# Tuning a minibinder against a putative anti-sigma factor antagonist

The target is a putative anti-sigma factor antagonist from an unclassified bacterium, or possibly one domain of it.

Target sequence: MELMIERDGARVNIKPEEEIHFDNYKEVEAAIVKEIEAGATEVSLDLSNVTTLYSMTLGMFNKIAAAISEKGGRFVLTNINSDIRKVMKATRLDKIITVR

The binder is a 94-residue helical miniprotein.

Starting binder: MSEERFRRLAKEVKDILLERFKDKPENRKMVEKIYEEFKNFDVSGELKFIENLGLVDDKDIKKWIFLFFDGIASKYKKGFSKALSKVIIDLLEE

Structure prediction before any mutation:
């Protein structure tokens, strides 16, 4: 999976260049965890190329949000579409994960 | 939550999807394929996500299972995966 990564100090923006699905979501998770371990205090995931989310991606996001929050940081989703917003509302993740 | 309860609810989800595709034989065949693939999944991670999110009611758990099946389907033909995702989004709002 190809990821665009832009770093500005302790802020990191990660943009998947394709859909996130069952066979590749762990690659996204690994990239985010690597940035957290390297000291990132804000990691934003740009979902402009992602049309929907699934159980495993939402579960991953919940784990990441908890992990970075323990270090005083934030996990942020950007550019989500209306279907993703519905999925996040249905699973109550809209109450837990920051969306910009 | 128990694996037995999760797998019972997953069968209900399969039956709901089969009804939504009752006039679409190729889509029904793909739903059956997804369910057969699901039966061999280690679902312990999904059970943990459900517990961590505090999903208790069968209705909320079935919404999660819809998204799980949708995820399994994402590797199949784009036409079917798109049709399934559309049905699932509609079902999440019910």
């Amino acid at each position: 999976m190809e990821l665009m990564i832009e770093r500005d100090g302790a802020r990191v923006n990660i943009k998947p260049e394709e859909e996130i699905h069952f066979d590749n979501y762990k690659e996204v998770e690994a990239a985010i965890v690597k940035e957290i371990e390297a000291g990132a205090t804000e990691v934003s995931l740009d979902l402009s190329n992602v049309t929907t989310l699934y159980s495993m991606t939402l579960g991953m996001f919940n784990k990441i949000a908890a992990a970075i929050s323990e270090k005083g940081g934030r996990f942020v989703l950007t550019n989500i579409n209306s279907d993703i917003r519905k999925v996040m509302k249905a699973t109550r993740l809209d109450k837990i994960i920051t969306v910009r | 939550m128990s694996e037995e309860r999760f797998r019972r609810l997953a069968k209900e989800v399969k039956d709901i999807l089969l009804e939504r595709f009752k006039d679409k034989p190729e889509n029904r065949k793909m739903v059956e394929k997804i369910y057969e693939e699901f039966k061999n999944f280690d679902v312990s991670g999904e059970l943990k996500f459900i517990e961590n999110l505090g999903l208790v009611d069968d209705k909320d758990i079935k919404k999660w299972i819809f998204l799980f099946f949708d995820g399994i389907a994402s590797k199949y033909k784009k036409g079917f995966s798109k049709a399934l995702s559309k049905v699932i989004i509609d079902l999440l709002e019910e």

The site on the target combines loop residues (His21 to Asp23, Thr52 to Tyr54, and Arg92) with helical surfaces spanning Ser55 to Lys63 and Asp83 to Ile96. All structures and binding changes here come from computer prediction, with nothing measured in a lab. Each variant adds mutations to the running best, initially the starting binder, and is compared with it.

## Binder helix 4 and the loop beyond

The first variant combines L67F, D70L and G71A. The predicted verdict is a much impaired binder. Binder Leu67 rests on target Tyr54, Ser55 and Val87, whereas phenylalanine trades Tyr54 for Leu58. Binder Leu70 keeps aspartate's contact with target Tyr54 and adds Thr52, while Ala71 presses on target Tyr54 and Met56, which glycine only grazes. Elsewhere, binder Phe41 and Leu92 lose packing. Crowding is plausible, but no single mutation can be blamed.

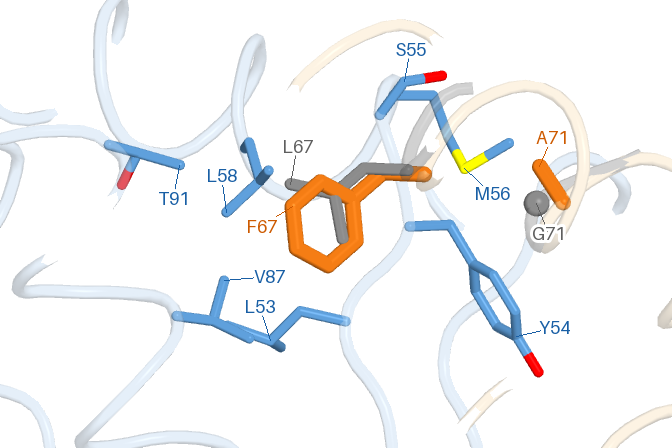
L67F and G71A near target Tyr54, Ser55, Met56 and Val87, with old side chains gray, new ones orange and target residues blue. Dashes in these pictures mark polar contacts in a single prediction; the text counts only contacts that most of the models share.

The sequence containing K75R is predicted to bind the target more tightly. Lys75, in a binder loop, has no consistent partner, while arginine just reaches target Phe22 and Asp23. Its broad, positively charged tip may suit that acidic neighbor, though the contact is light. K75R is carried forward.

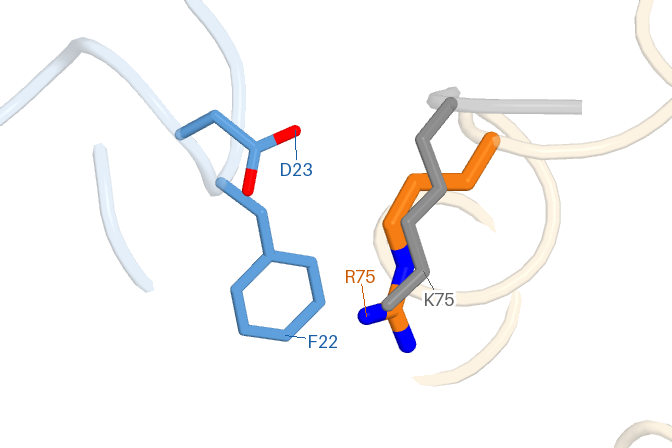
K75R beside target Phe22 and Asp23.

## Binder helices 2 and 3

The predicted affinity of the G45E variant, set against the running best, comes out ahead. Gly45 in binder helix 3 makes no lasting contact, whereas glutamate hydrogen-bonds to target Tyr25. Replacing a flexible glycine may also steady the helix. G45E stays.

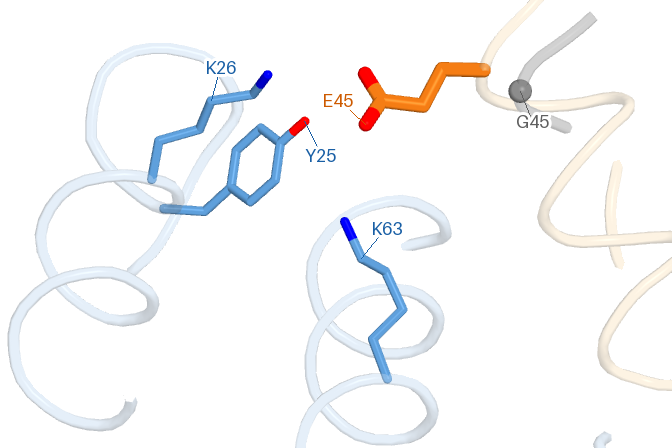
G45E with target Tyr25, Lys26 and Lys63.

Introduce F49N and what you get is a predicted improvement in binding. Phe49, a turn further along the binder helix, lies against target Gly59, while asparagine merely brushes Ser55 and Gly59. Lighter contact does not explain the gain, though a small polar group may be easier to accommodate here. F49N joins the running best.

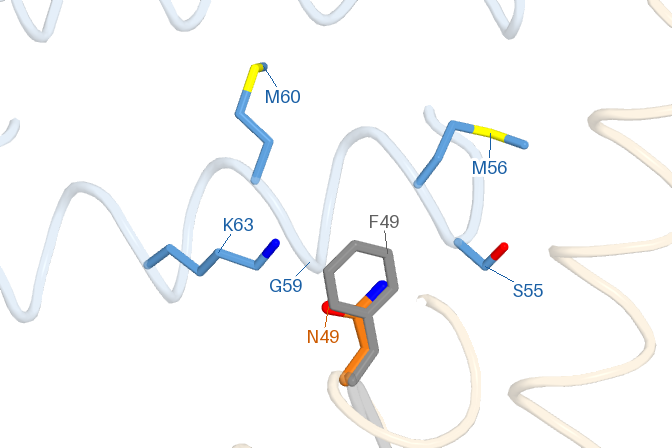
F49N near target Ser55, Gly59 and Lys63.

With I34V included, the binder is expected to track the running best closely. Neither side chain at this helix 2 position engages the target. The model loses a backbone hydrogen bond between binder Leu67 and target Ser55, along with binder Arg75's packing on target Asp23, at no apparent cost. Ile34 is retained.

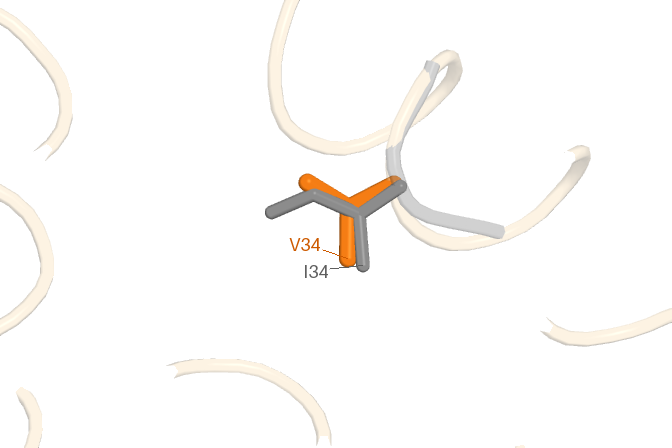
I34V, with no target residue close enough to draw.

For E45K, the modelled verdict is an equivalent binder. In the running best, binder Glu45 now only skims target Tyr25 and Lys63, and lysine puts a like charge near target Lys26. Since reversing the charge is tolerated, the earlier gain may owe more to replacing glycine than to a particular pairing. Glu45 remains.

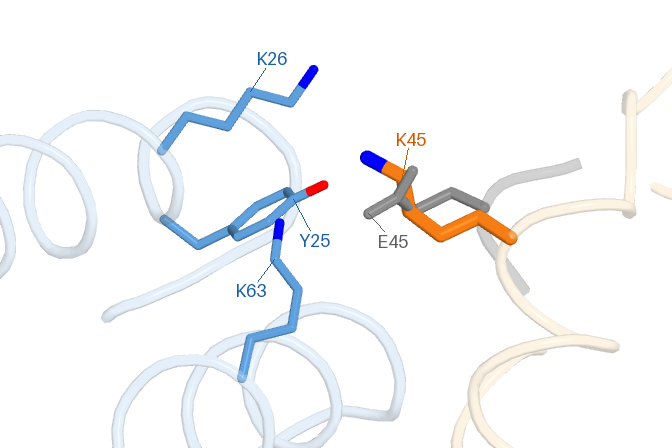
E45K among target Tyr25, Lys26 and Lys63.

## Around target Phe22, Tyr54 and Ser55

The sequence containing G71E is predicted to bind far more loosely. Gly71 in binder helix 4 lightly meets target Phe22, Tyr54 and Met56. Glutamate packs against the latter two and hydrogen-bonds to Ser55 and the backbone of Ser55 and Met56. However, binder Leu67 loses its hold on target Ser55, and binder Phe41 leaves target Phe22. The new bonds probably cannot repay the cost of forcing a charge into a tight space.

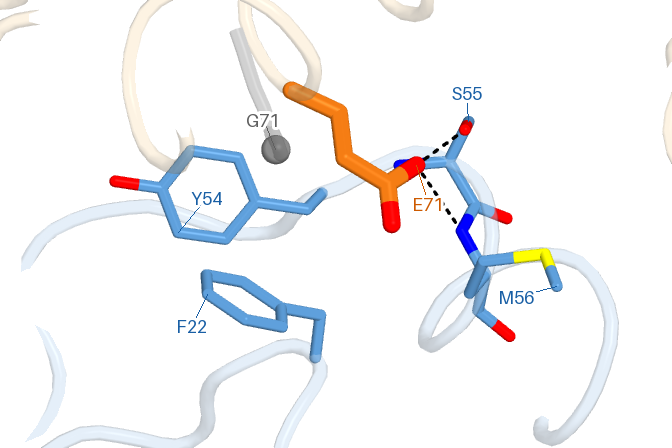
G71E facing target Phe22, Tyr54, Ser55 and Met56.

The computed affinity of the G71Y variant comes out behind the running best. Tyrosine packs on the target residues glycine grazes, but binder Phe41 loses target Phe22 and binder Arg75 loses target Asp23. The ring seems to gain its contacts at the expense of others.

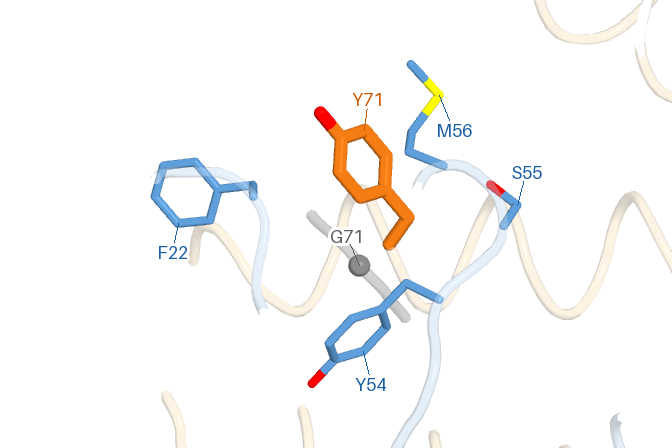
G71Y with target Phe22, Tyr54, Ser55 and Met56.

Introduce F41W and the prediction shows no real shift in binding. Both rings at this binder loop position lie against target Phe22, although binder Arg75's packing on target Asp23 drops away. The larger aromatic apparently fits without adding anything, so Phe41 is kept.

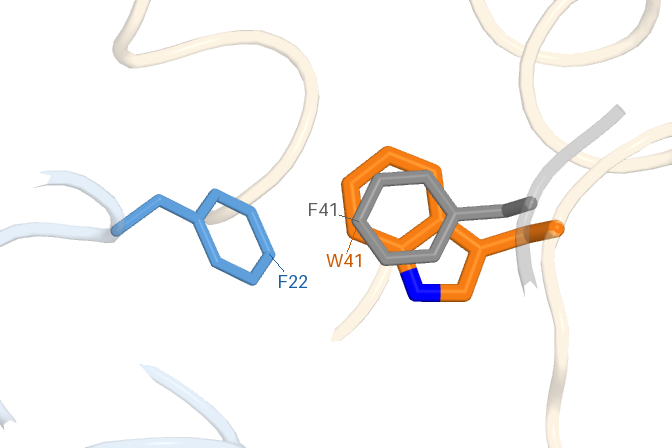
F41W against target Phe22.

With W64H in place, the binder should, by prediction, stay about level with the running best. Trp64 in binder helix 4 covers target Ser55, Leu58 and Thr91, while histidine keeps only Ser55. Some other contacts fade, but binder Asn52 and Lys63 gain hydrogen bonds to target Asn62 and Ala90 respectively, which may compensate. Trp64 stays.

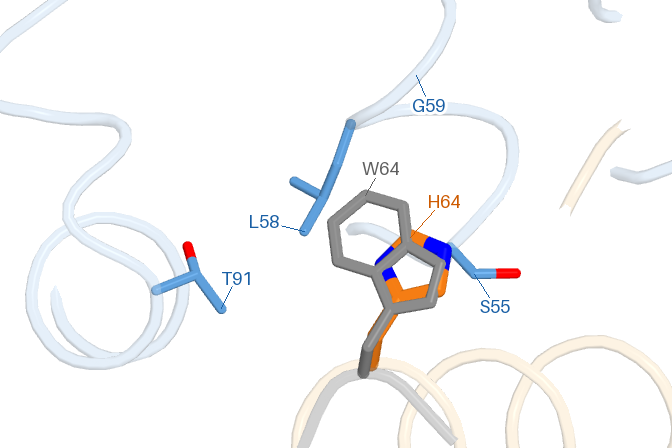
W64H near target Ser55, Leu58, Gly59 and Thr91.

G71A on its own earns a predicted verdict of impaired binder. The added methyl group turns glycine's glancing contacts with target Phe22, Tyr54 and Met56 into firm packing. Meanwhile, binder Trp64 loses target Thr91, and the Leu67 backbone bond and Arg75 packing disappear. Even a tiny side chain seems to stop the binder helix from settling close to the target.

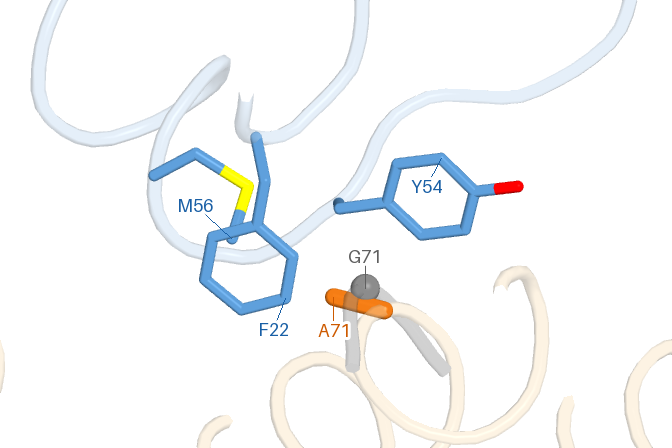
G71A beside target Phe22, Tyr54 and Met56.

The sequence containing E46Y, L53D and G71S is modelled as binding much more loosely. In binder helix 3, Tyr46 preserves glutamate's hydrogen bond to target Ser55 and adds packing, but Asp53 gives up leucine's contacts with target Asn62 and Leu93. Binder Ser71 packs on target Tyr54 and Met56 and bonds to the Ser55 backbone, while binder Trp64, Leu67 and Asp70 each lose contact. This fits crowding at position 71, though the other mutations may share responsibility.

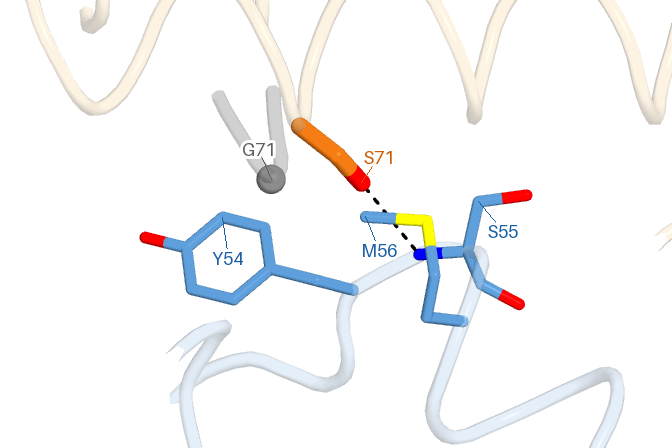
G71S with target Tyr54, Ser55 and Met56.

The predicted affinity of the variant with E46D, G71A and E93H comes out far behind. The shorter Asp46 loses the binder's glutamate hydrogen bond to target Ser55, and Ala71 again presses on target Phe22, Tyr54 and Met56. His93, in binder helix 5, still touches target Lys86 but lacks glutamate's salt bridge. G71A alone costs less, suggesting that one or both lost polar interactions add to the damage.

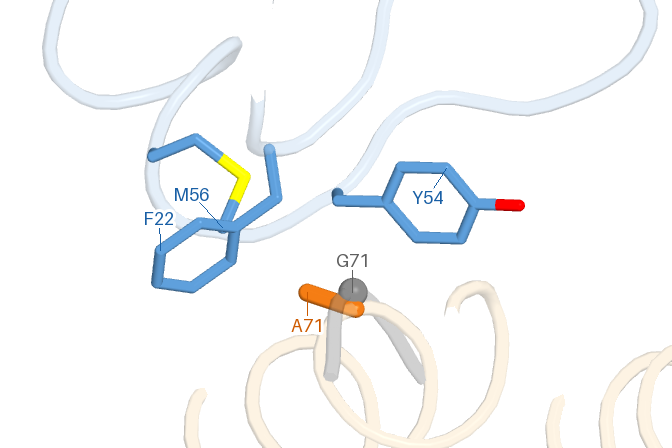
G71A, one of this variant's mutations, near target Phe22, Tyr54 and Met56.

## Contacts with target Arg92 and Ser55

Introduce D60E and predicted binding barely moves. Aspartate and glutamate at this binder helix 4 position both form a salt bridge with target Arg92, whose long, flexible side chain can presumably adjust to either. Asp60 is retained.

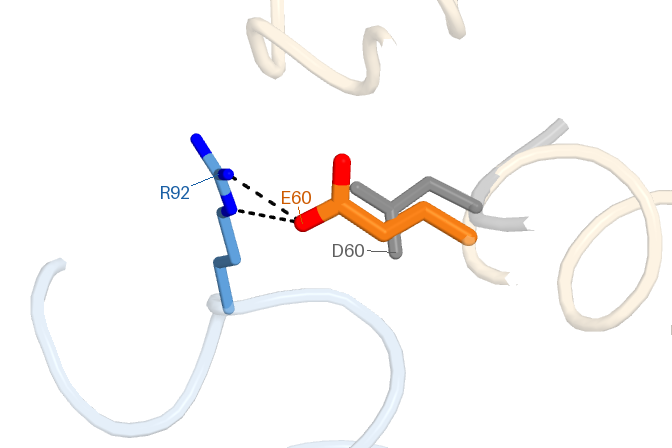
D60E opposite target Arg92.

As long as E46V is included, the binder is expected to underperform the running best. Valine's side chain cannot reproduce binder Glu46's hydrogen bond to target Ser55 and hardly reaches it. New contacts from binder Lys63 and Trp64 do not make up the difference, which suggests that this polar link matters.

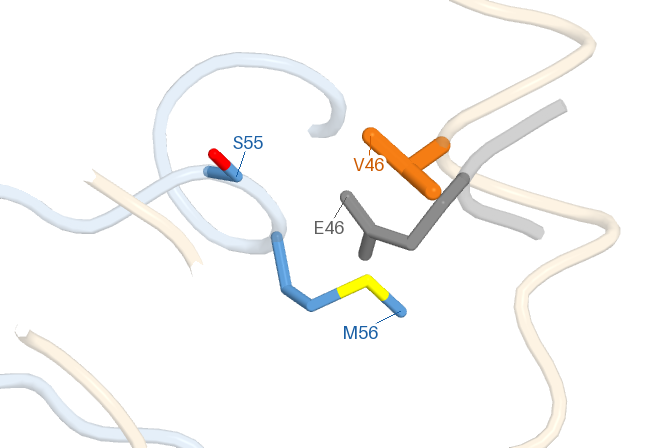
E46V near target Ser55 and Met56.

For L67A, the predicted verdict is a severely impaired binder. Binder Leu67 packs on target Ser55 and Val87 and shares a backbone hydrogen bond with Ser55. With alanine, no reliable bound arrangement emerges, so its contacts cannot be read. Leucine's hydrophobic bulk probably anchors helix 4.

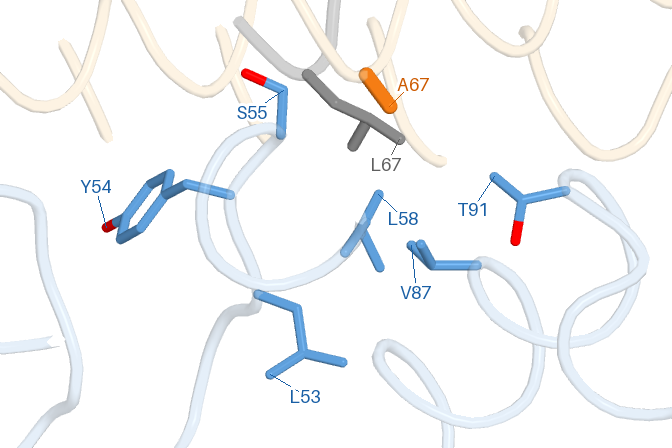
L67A amid target Tyr54, Ser55, Leu58, Val87 and Thr91.

## Around target Asn62 and Tyr54

The sequence containing N52E, L53N and S74F is predicted to bind more tightly. In binder helix 3, Glu52 grazes target Asn62, as asparagine does, and also Ile96. Asn53 exchanges leucine's packing on target Asn62 and Leu93 for hydrogen bonds to Asn62 and the Thr91 backbone. In helix 4, Phe74 extends serine's contact with target Tyr54 to His21. Binder Asn49 also gains a hydrogen bond to target Asn62, and binder Leu55 packs on target Thr91. Polar pairing and aromatic packing could both contribute, and all three mutations are carried forward.

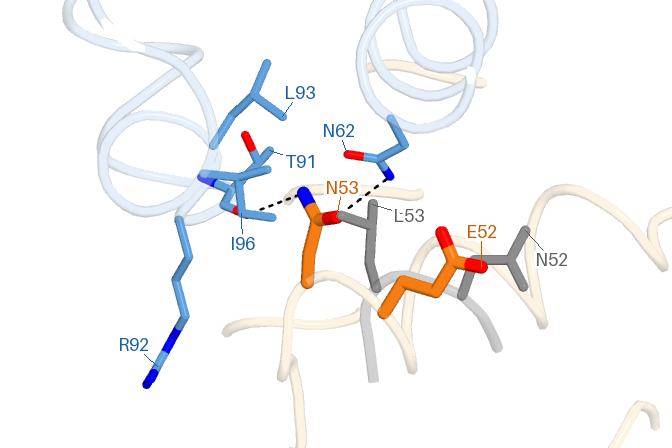
L53N and N52E near target Asn62, Thr91, Leu93 and Ile96.

The computed affinity of the variant with L67M, D70V and E93Q falls far behind. It replaces binder Leu67 on target Tyr54, Ser55 and Val87, binder Asp70 on target Tyr54, and binder Glu93, the salt-bridge partner of target Lys86. The resulting complex is too uncertain to interpret. Losing leucine's branched shape or either negative charge could be responsible.

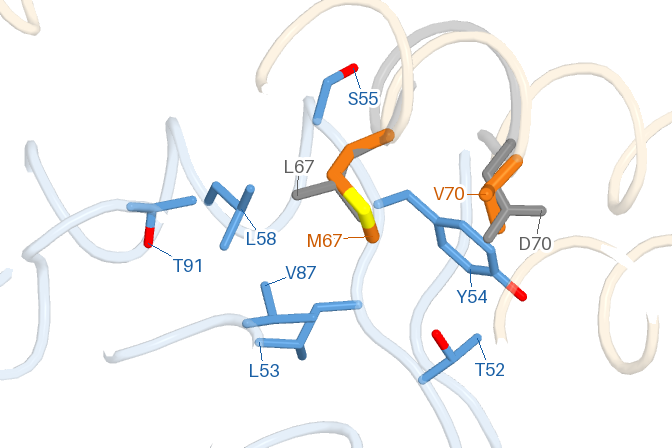
L67M and D70V near target Thr52, Tyr54, Ser55 and Val87.

Introduce E52N, a reversion, and there is no appreciable shift in predicted binding. Asparagine hydrogen-bonds to target Asn62, where glutamate only brushes Asn62 and Ile96. This suggests that the earlier gain comes from L53N, S74F or both. Glu52 stays.

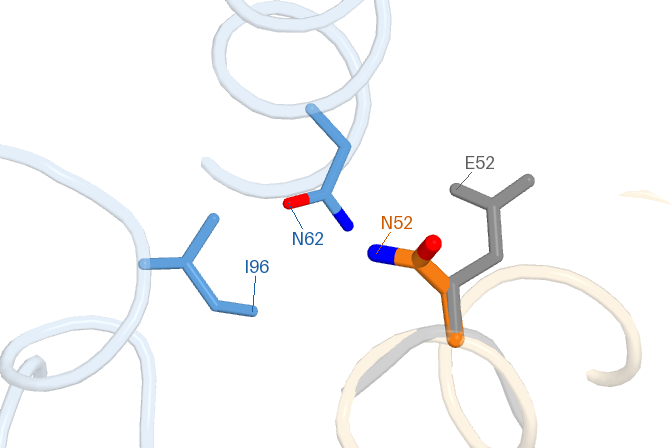
E52N beside target Asn62 and Ile96.

## What this target wants

The overall best design carries G45E, F49N, N52E, L53N, S74F and K75R. It is predicted to bind far better than the starting binder, with a confidently modelled interface.

Final binder: MSEERFRRLAKEVKDILLERFKDKPENRKMVEKIYEEFKNFDVSEELKNIEENGLVDDKDIKKWIFLFFDGIAFRYKKGFSKALSKVIIDLLEE

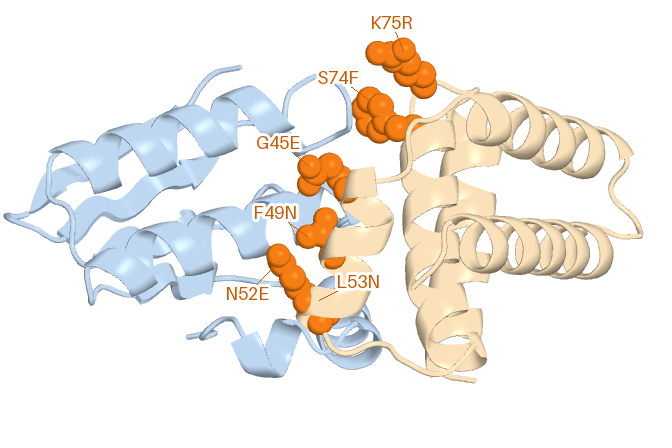
The final complex, with the target pale blue, the binder pale orange and side chains that differ from the start as orange spheres.

At the center, the predictions favor leucine at binder position 67, against target Tyr54, Ser55 and Val87, and glycine at 71, where the surfaces come close. Binder Glu46 supplies a hydrogen bond to target Ser55 that appears worth keeping.

Around that core, they favor small polar side chains near target Asn62, with binder Asn49 and Asn53 both bonding to it. An aromatic at binder 74 covers target His21 and Tyr54, although its benefit is not separated from that of Asn53. Binder Arg75 ends up in a salt bridge with target Asp23, and binder acids at 45, 60 and 93 pair with target Lys63, Arg92 and Lys86. Binder Ile89 and Leu92 pack along the target helix from Asp83 to Ala90, but are untested. Binder positions 41, 45, 52, 60 and 64 each tolerate the alternative tried in the running best: tryptophan, lysine, asparagine, glutamate and histidine, respectively.

The predictions argue against adding a side chain at binder 71, trimming Leu67 to alanine, or putting a short hydrophobic residue at 46. On this surface, extra contacts are no guarantee of better predicted binding, particularly when they crowd helix 4.